Student: The target is a bacterial DUF448 domain-containing protein: MSMKRAVPVRLCIGCGGRDAQSRLLRFTVGAGGTLMPGSGNGRGGYLHPQRRCVQAFATARTRFVRSLGVVVSREMRERYATLLEHSATLLP

The starting binder is a nanobody: QVQLQESGGGLVQAGGSLRLSCAASGRTFSRYIMGWFRQAPGKEREFVAAVSSNGRVSYNADSVKGRFTISRDNAKNTVSLQMNSLKPEDTAVYYCAAFLISFRRGGVKQYWGQGTQVTVSS

Modelled complex:
Amino acid sequence: MSMKRAVPVRLCIGCGGRDAQSRLLRFTVGAGGTLMPGSGNGRGGYLHPQRRCVQAFATARTRFVRSLGVVVSREMRERYATLLEHSATLLP
Amino acid sequence: QVQLQESGGGLVQAGGSLRLSCAASGRTFSRYIMGWFRQAPGKEREFVAAVSSNGRVSYNADSVKGRFTISRDNAKNTVSLQMNSLKPEDTAVYYCAAFLISFRRGGVKQYWGQGTQVTVSS
């Protein structure tokens, strides 16, 4: 860990809170609005690795997620949330 | 780390079927989200399908919905892609990928196979 460098602050698109990027899960939006965890050259966003933030993202009305700059349907967000929930990686 | 090895690619006629397999070497396979991606010449790599670490939930791109099925076997450290009703537009290099989410840092570690060619002729 680099103790001397500031970690970028990013918005959690689920809860709307700002946090250090190191505490957030990056996701990438692919063609057709598909979502996968991790980094890529496409657009994406950040989520706390917590069930409430992932669920808030999945159920948010479209206007709250327009900041991604691409269309990501509620269906795609719900499928991504379910994938994460079944991967034993989220905090309660 | 994890190393991924795809197999099962080849030449197949339109309407045919093919089963890709991906063997993972290393420990903790059951902690990874597993996925298949593909890249046709001159195009960007695109998502095909993913399956949760416990194997209970899968997620397909719309372009392959109803035709492709991802599955995993955590006892054998493998993930498979059953491809039915193949079309020439499915021609691509197919890549196996693994994603490990880190709670403490919020990061995602990504691991990729070398790819296997699938060619669908009309």
């Amino acid at each position: 860990m680099s103790m001397k460098r500031a970690v970028p602050v990013r918005l959690c698109i689920g809860c709307g809170g700002r946090d250090a990027q190191s505490r957030l899960l990056r996701f990438t939006v692919g063609a057709g609005g598909t979502l996968m965890p991790g980094s890529g050259n496409g657009r994406g966003g950040y989520l706390h690795p917590q069930r409430r933030c992932v669920q808030a993202f999945a159920t948010a009305r479209t206007r709250f997620v327009r900041s991604l700059g691409v269309v990501v349907s509620r269906e795609m967000r719900e499928r991504y949330a379910t994938l994460l929930e079944h991967s034993a990686t989220l905090l309660p | 780390q994890v190393q991924l090895q795809e197999s099962g690619g080849g030449l197949v006629q339109a309407g045919g079927s093919l089963r890709l397999s991906c063997a993972a070497s290393g420990r903790t396979f059951s902690r990874y989200i597993m996925g298949w991606f593909r890249q046709a010449p001159g195009k960007e790599r695109e998502f095909v399908a993913a399956v949760s670490s416990n194997g209970r939930v899968s997620y397909n791109a719309d372009s392959v919905k109803g035709r492709f099925t991802i599955s995993r076997d955590n006892a054998k450290n493998t993930v498979s892609l059953q491809m039915n009703s193949l079309k020439p537009e499915d021609t691509a290099v197919y890549y196996c990928a693994a994603f490990l989410i880190s709670f403490r840092r919020g990061g995602v570690k990504q691991y990729w196979g070398q790819g296997t060619q699938v060619t669908v002729s009309s």

How does it sit?

Tutor: Structures and binding effects here are computed, not measured, and may be mistaken. Numbering is sequential along each chain, not by an antibody scheme. The binder's CDR2 lies along the target helix bearing L83, H86 and S87, with I33 of CDR1 alongside. Framework F37 and F47 cover target M36, while CDR3 reaches target L25, P37 and the A88–L91 tail.

Student: The first step pairs V51L with F103I. V51 grazes target L83, and F103 rests on target A88 through L91. Should I expect binding to hold or change?

Tutor: Change, for the better, by prediction, so this becomes the incumbent, the design we build on. L51 remains peripheral. I103 trades target T89 for P49, and binder G107 gains a backbone hydrogen bond with target L24. Isoleucine may fit the tail better, though neither substitution is tested alone.

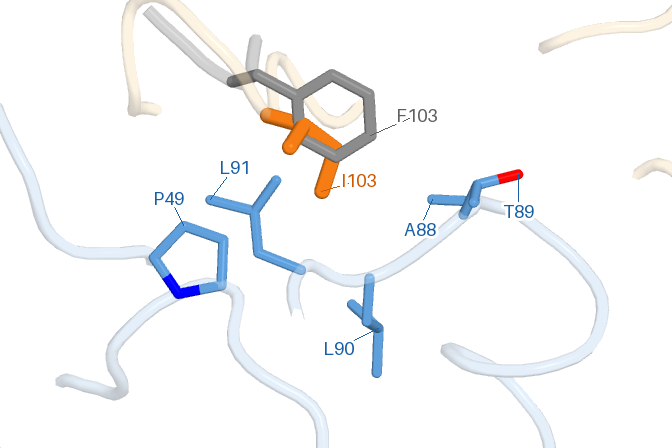
F103I near target P49 and A88–L91, with the old side chain gray, the new one orange and target residues blue. The close-ups each come from a single predicted structure, whose polar contacts are dashed; the text follows the consensus of the predictions, so the two can differ.

Student: Is binding diminished with L51V and G107V? L51 skims target L83, and G107 has that bond to L24.

Tutor: No, it is predicted to be undiminished, and the incumbent stays. V107 loses the bond and only brushes target L25, but binder N60 and I101 gain contacts that may compensate.

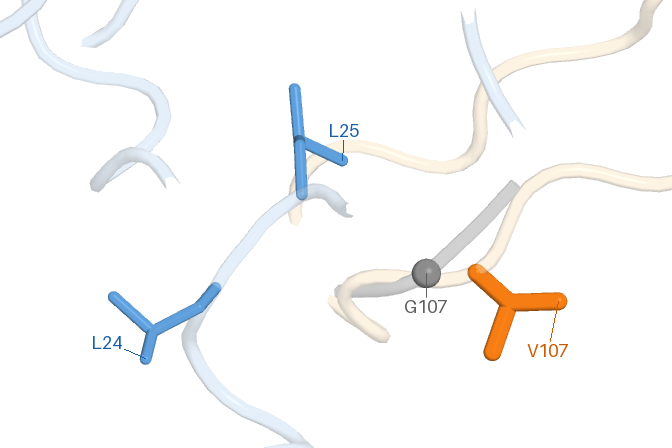
G107V beside target L24 and L25.

Student: I33 leans on target L83 and S87. With I33M, would the complex be more or less stable?

Tutor: About equally stable in the model, so it isn't kept. Methionine retains L83 and exchanges S87 for target P37. Hydrogen bonds come and go elsewhere, but another hydrophobic side chain apparently serves here.

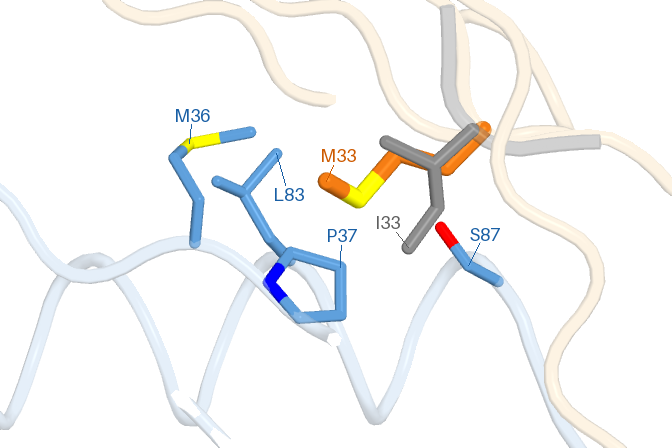
I33M among target M36, P37, L83 and S87.

Student: What should I expect from I33N with I103M? Besides I33's helix contacts, this involves I103's on target P49, A88, L90 and L91.

Tutor: A large predicted change for the worse. No reliable pose emerges, so new contacts are unknown. A polar amide may suit L83 poorly, but I103M could also contribute.

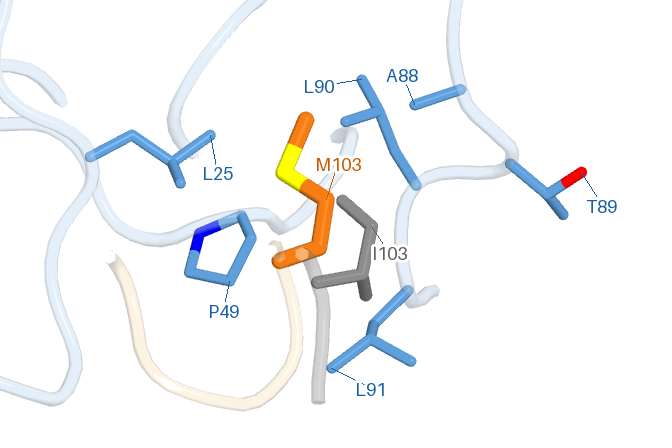
I103M laid onto the incumbent's pose, near target P49 and A88–L91.

Student: Do I33V and S52R diminish binding? I33 meets target L83 and S87, and S52 sits against target H86.

Tutor: Yes, severely in the prediction, again without a trustworthy pose. Arginine might crowd H86, or valine might reach the helix less well.

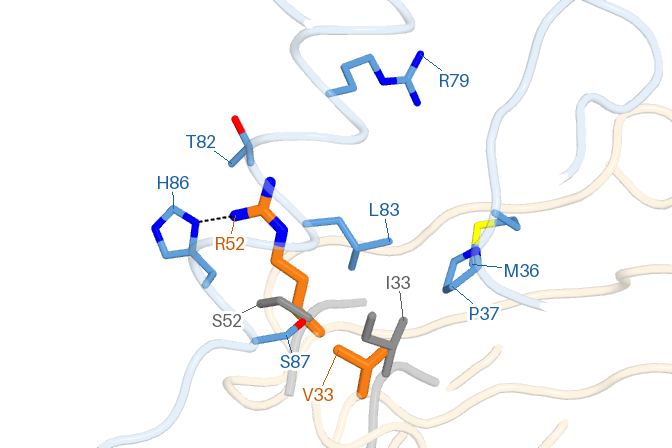
S52R and I33V near target L83, H86 and S87.

Student: V57 touches target T82 and H86, and V108 touches target P37 and G38. How stable is the complex with V57L and V108T?

Tutor: Less stable, as modelled. L57 adds target L83, but T108 moves to L25, and binder N54 loses a hydrogen bond to H86. Either extra bulk at 57 or polarity at 108 could be responsible.

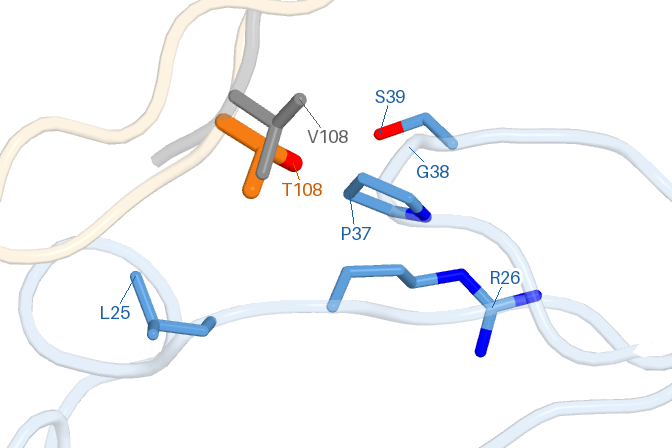
V108T near target L25, P37 and G38.

Student: Would V108A alone, at that same P37–G38 contact, leave binding intact?

Tutor: Intact, by prediction, though the incumbent stands. Alanine keeps P37, which binder I101 and Q110 now also engage, so valine's full size seems dispensable.

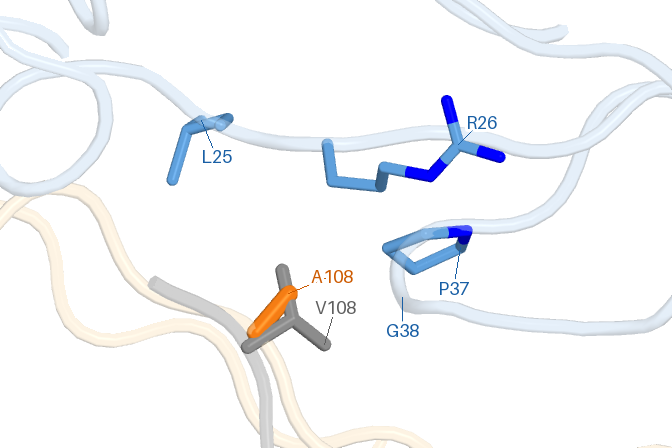
V108A near target P37 and G38.

Student: Is binding diminished by I33D and S52D, at the contacts with target L83, S87 and H86?

Tutor: Yes, it is predicted to fall sharply, and the pose is too uncertain to read. Burying two carboxylates against the helix would probably cost them their surrounding water.

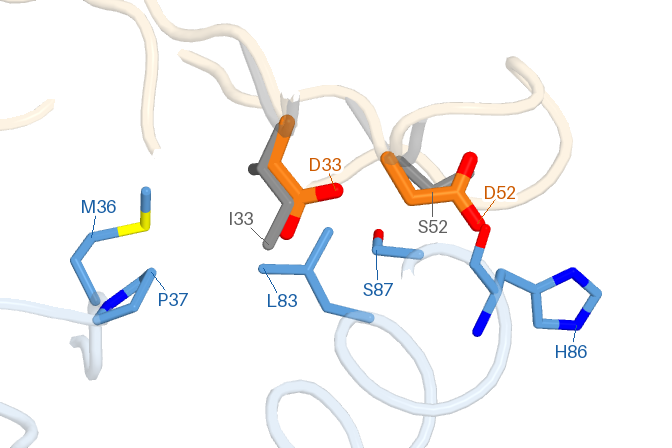
I33D and S52D laid onto the incumbent's pose, near target L83, H86 and S87.

Student: Take S52N with I103F, where serine meets target H86 and isoleucine meets P49 and the tail. More or less stable?

Tutor: Far less stable in the model. N52 still touches H86, but binder S53 and N54 lose backbone hydrogen bonds to the helix, despite a new salt bridge from binder D62 to target R79. F103 holds only P49 and L91. The starting design accommodates phenylalanine, so I suspect asparagine of displacing CDR2.

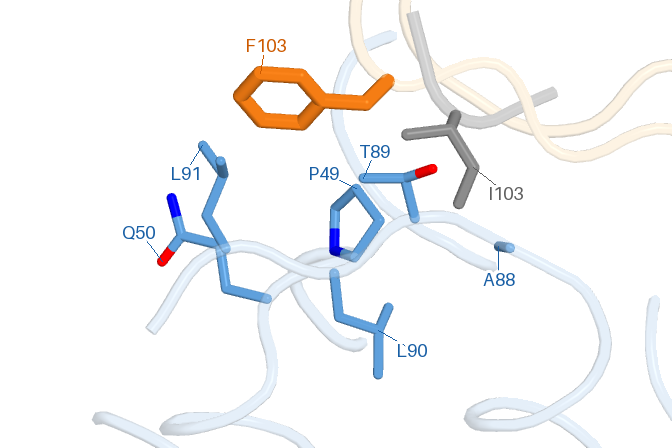
I103F near target P49 and A88–L91.

Student: Y59 contacts target T34 and R79 and hydrogen-bonds to the L35 backbone. Should Y59M change binding?

Tutor: It is expected to leave it intact, and isn't adopted. Methionine gives up the bond and lies against target R79, Y80 and L83, perhaps making up the difference through nonpolar contact.

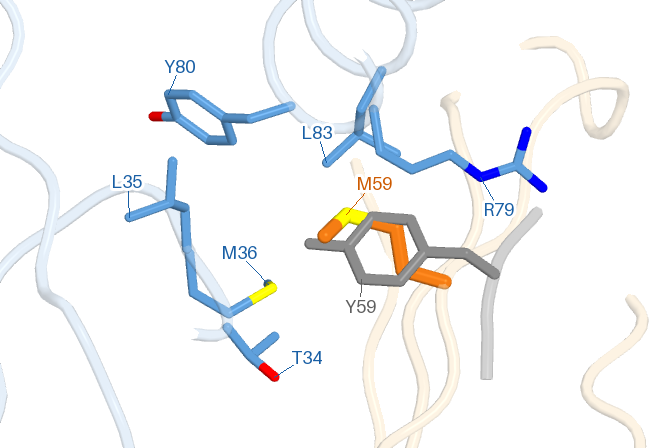
Y59M near target L35, R79, Y80 and L83.

Student: Is binding diminished with V57I and F99L? V57 rests on target T82 and H86, and F99 on target M36 and P37.

Tutor: Yes, predicted binding drops. I57 keeps both partners, but L99 loses M36, and binder N54 loses a bond to the H86 backbone. The missing ring or a nudged CDR2 could explain it.

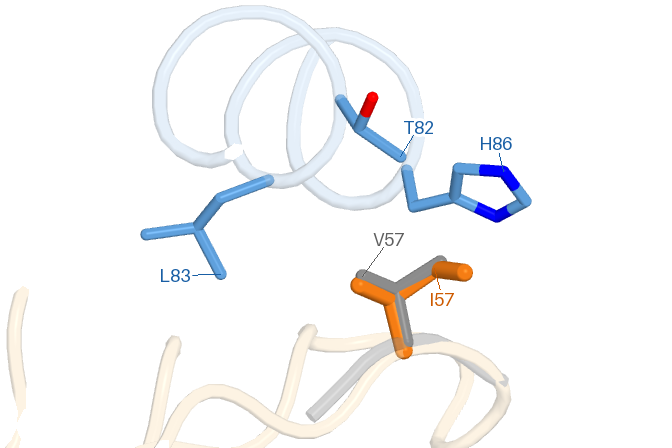
V57I beside target T82, L83 and H86.

Student: If V108D replaced the valine on target P37 and G38, would stability rise or fall?

Tutor: Fall, in the model. Aspartate hydrogen-bonds to the G38 backbone but abandons P37. Alongside threonine and alanine, this suggests the site prefers something nonpolar.

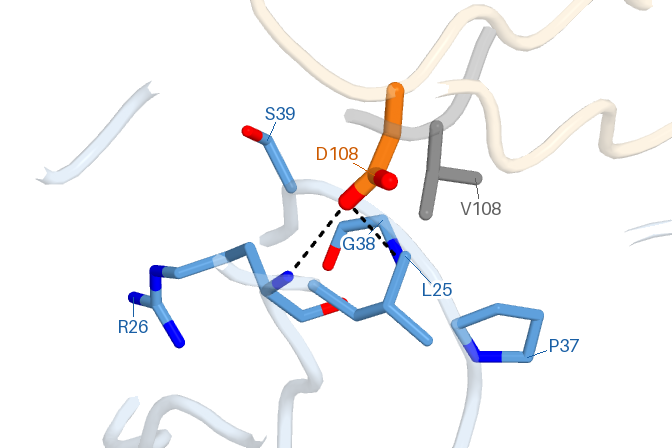
V108D near target P37, G38 and S39.

Student: L51 hardly reaches target L83. What should I expect of L51Y?

Tutor: Essentially no predicted change, so leucine stays. Tyrosine scarcely reaches L83 either, which probably explains the tolerance.

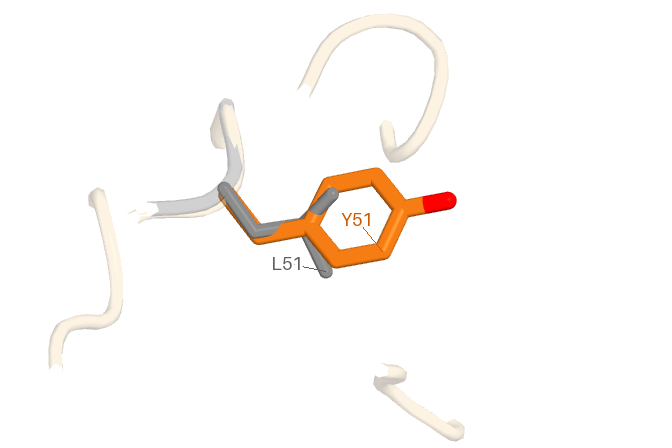
L51Y, with no target residue close enough to draw.

Student: S102 only brushes target L25. Does S102G diminish binding?

Tutor: No, predicted binding is enhanced, and this becomes the incumbent. Glycine just skirts target L25 and P49, while binder I101 gains A88 and I103 loses P49. These contacts don't explain the gain; glycine may let CDR3 bend more comfortably.

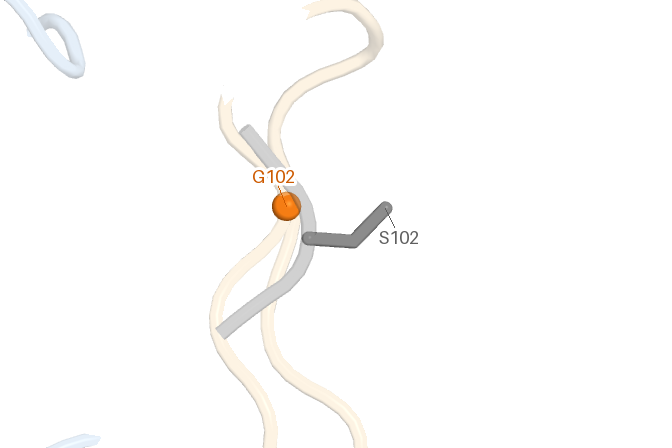
S102G, with no target residue close enough to draw.

Student: R56 lies against target H86, and V108 now touches target L25, P37 and G38. How stable would the complex be with R56G and V108A?

Tutor: Much less stable, by prediction. G56 makes no lasting contact, A108 barely reaches its partners, and binder S53 and N54 lose hydrogen bonds to H86. V108A is tolerated in the previous incumbent, so R56G is the likelier cause.

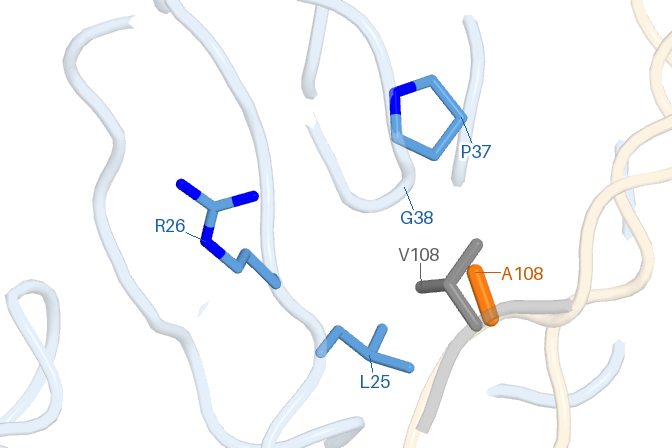
V108A near target L25, P37 and G38.

Student: Should S52G, at the contact with target H86, leave binding intact?

Tutor: It is predicted to make it far worse. Glycine leaves H86, only grazing target L83 and S87, and binder S53 and N54 lose bonds to the H86 backbone. With larger replacements also faring badly, albeit in pairs, serine seems the right size to brace this turn.

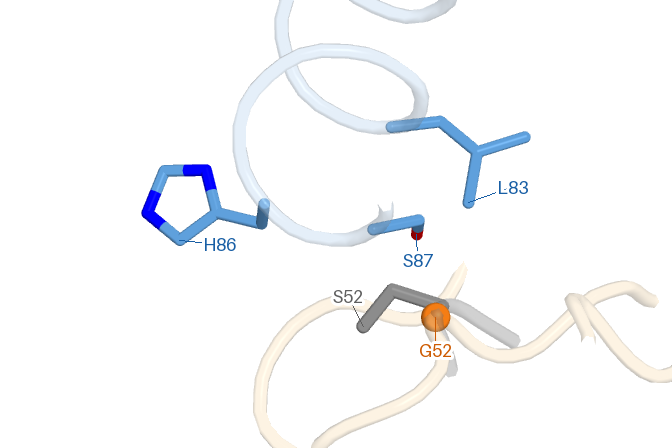
S52G near target L83, H86 and S87.

Student: I103 nestles against target A88, L90 and L91. Is binding diminished with I103R?

Tutor: Yes, diminished in the model. Arginine contacts only target T89, and binder I101 loses target L84. A charged group probably suits those leucines poorly.

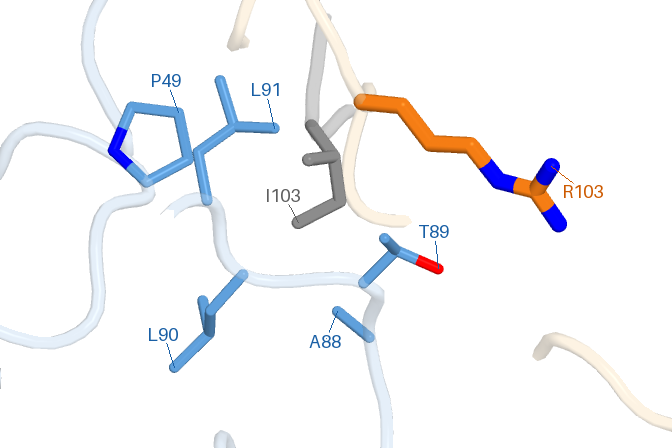
I103R near target P49 and A88–L91.

Student: S53 touches target S87 and hydrogen-bonds to both it and the H86 backbone. With S53N, is the complex more or less stable?

Tutor: Less stable, as computed. Asparagine keeps the S87 bonds but loses the one to H86, and binder N54 loses two more there. The longer side chain likely shifts the turn.

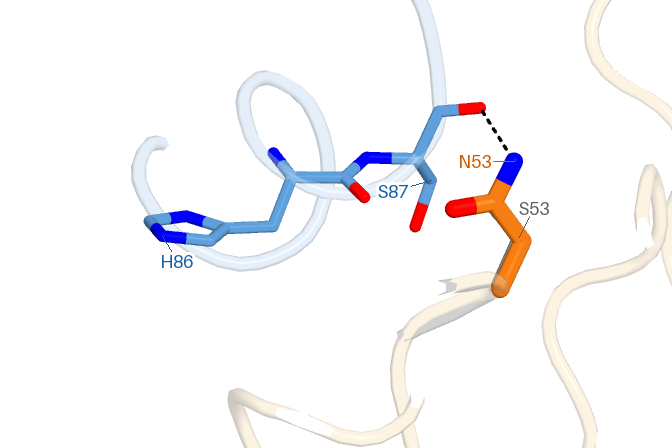
S53N beside target H86 and S87.

Student: Which design comes out best?

Tutor: The one carrying V51L, S102G and F103I, with a confidently modelled interface and better predicted binding than the start: QVQLQESGGGLVQAGGSLRLSCAASGRTFSRYIMGWFRQAPGKEREFVAALSSNGRVSYNADSVKGRFTISRDNAKNTVSLQMNSLKPEDTAVYYCAAFLIGIRRGGVKQYWGQGTQVTVSS

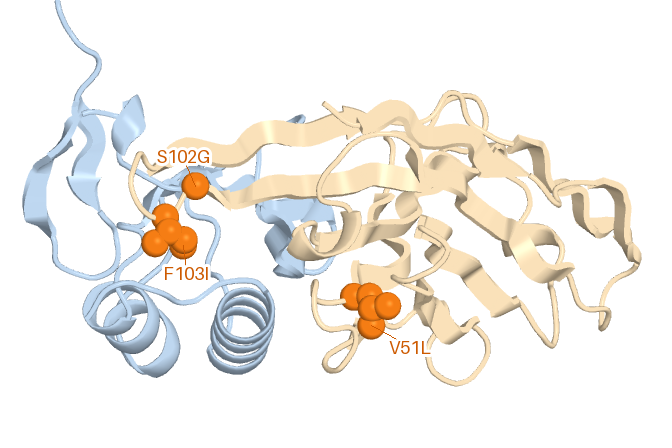
The final complex, target pale blue and binder pale orange, with side chains that differ from the start as orange spheres.

Student: So what does this target want?

Tutor: The predictions favor a CDR2 turn hydrogen-bonded to target H86 and S87, with serines at binder 52 and 53 and N54 and R56 retained. They favor hydrophobic side chains elsewhere: isoleucine or methionine at binder 33 against target L83, isoleucine at 103 against the leucine-rich tail, and a small nonpolar residue at 108 against P37. Glycine is preferred at 102, while 51 and 59 allow some variety. Avoid resizing the two CDR2 serines or putting charge at 103 or 108. On the weaker evidence of paired substitutions, also avoid polar residues at 33, glycine at 56, enlarging V57 and removing F99's ring from target M36.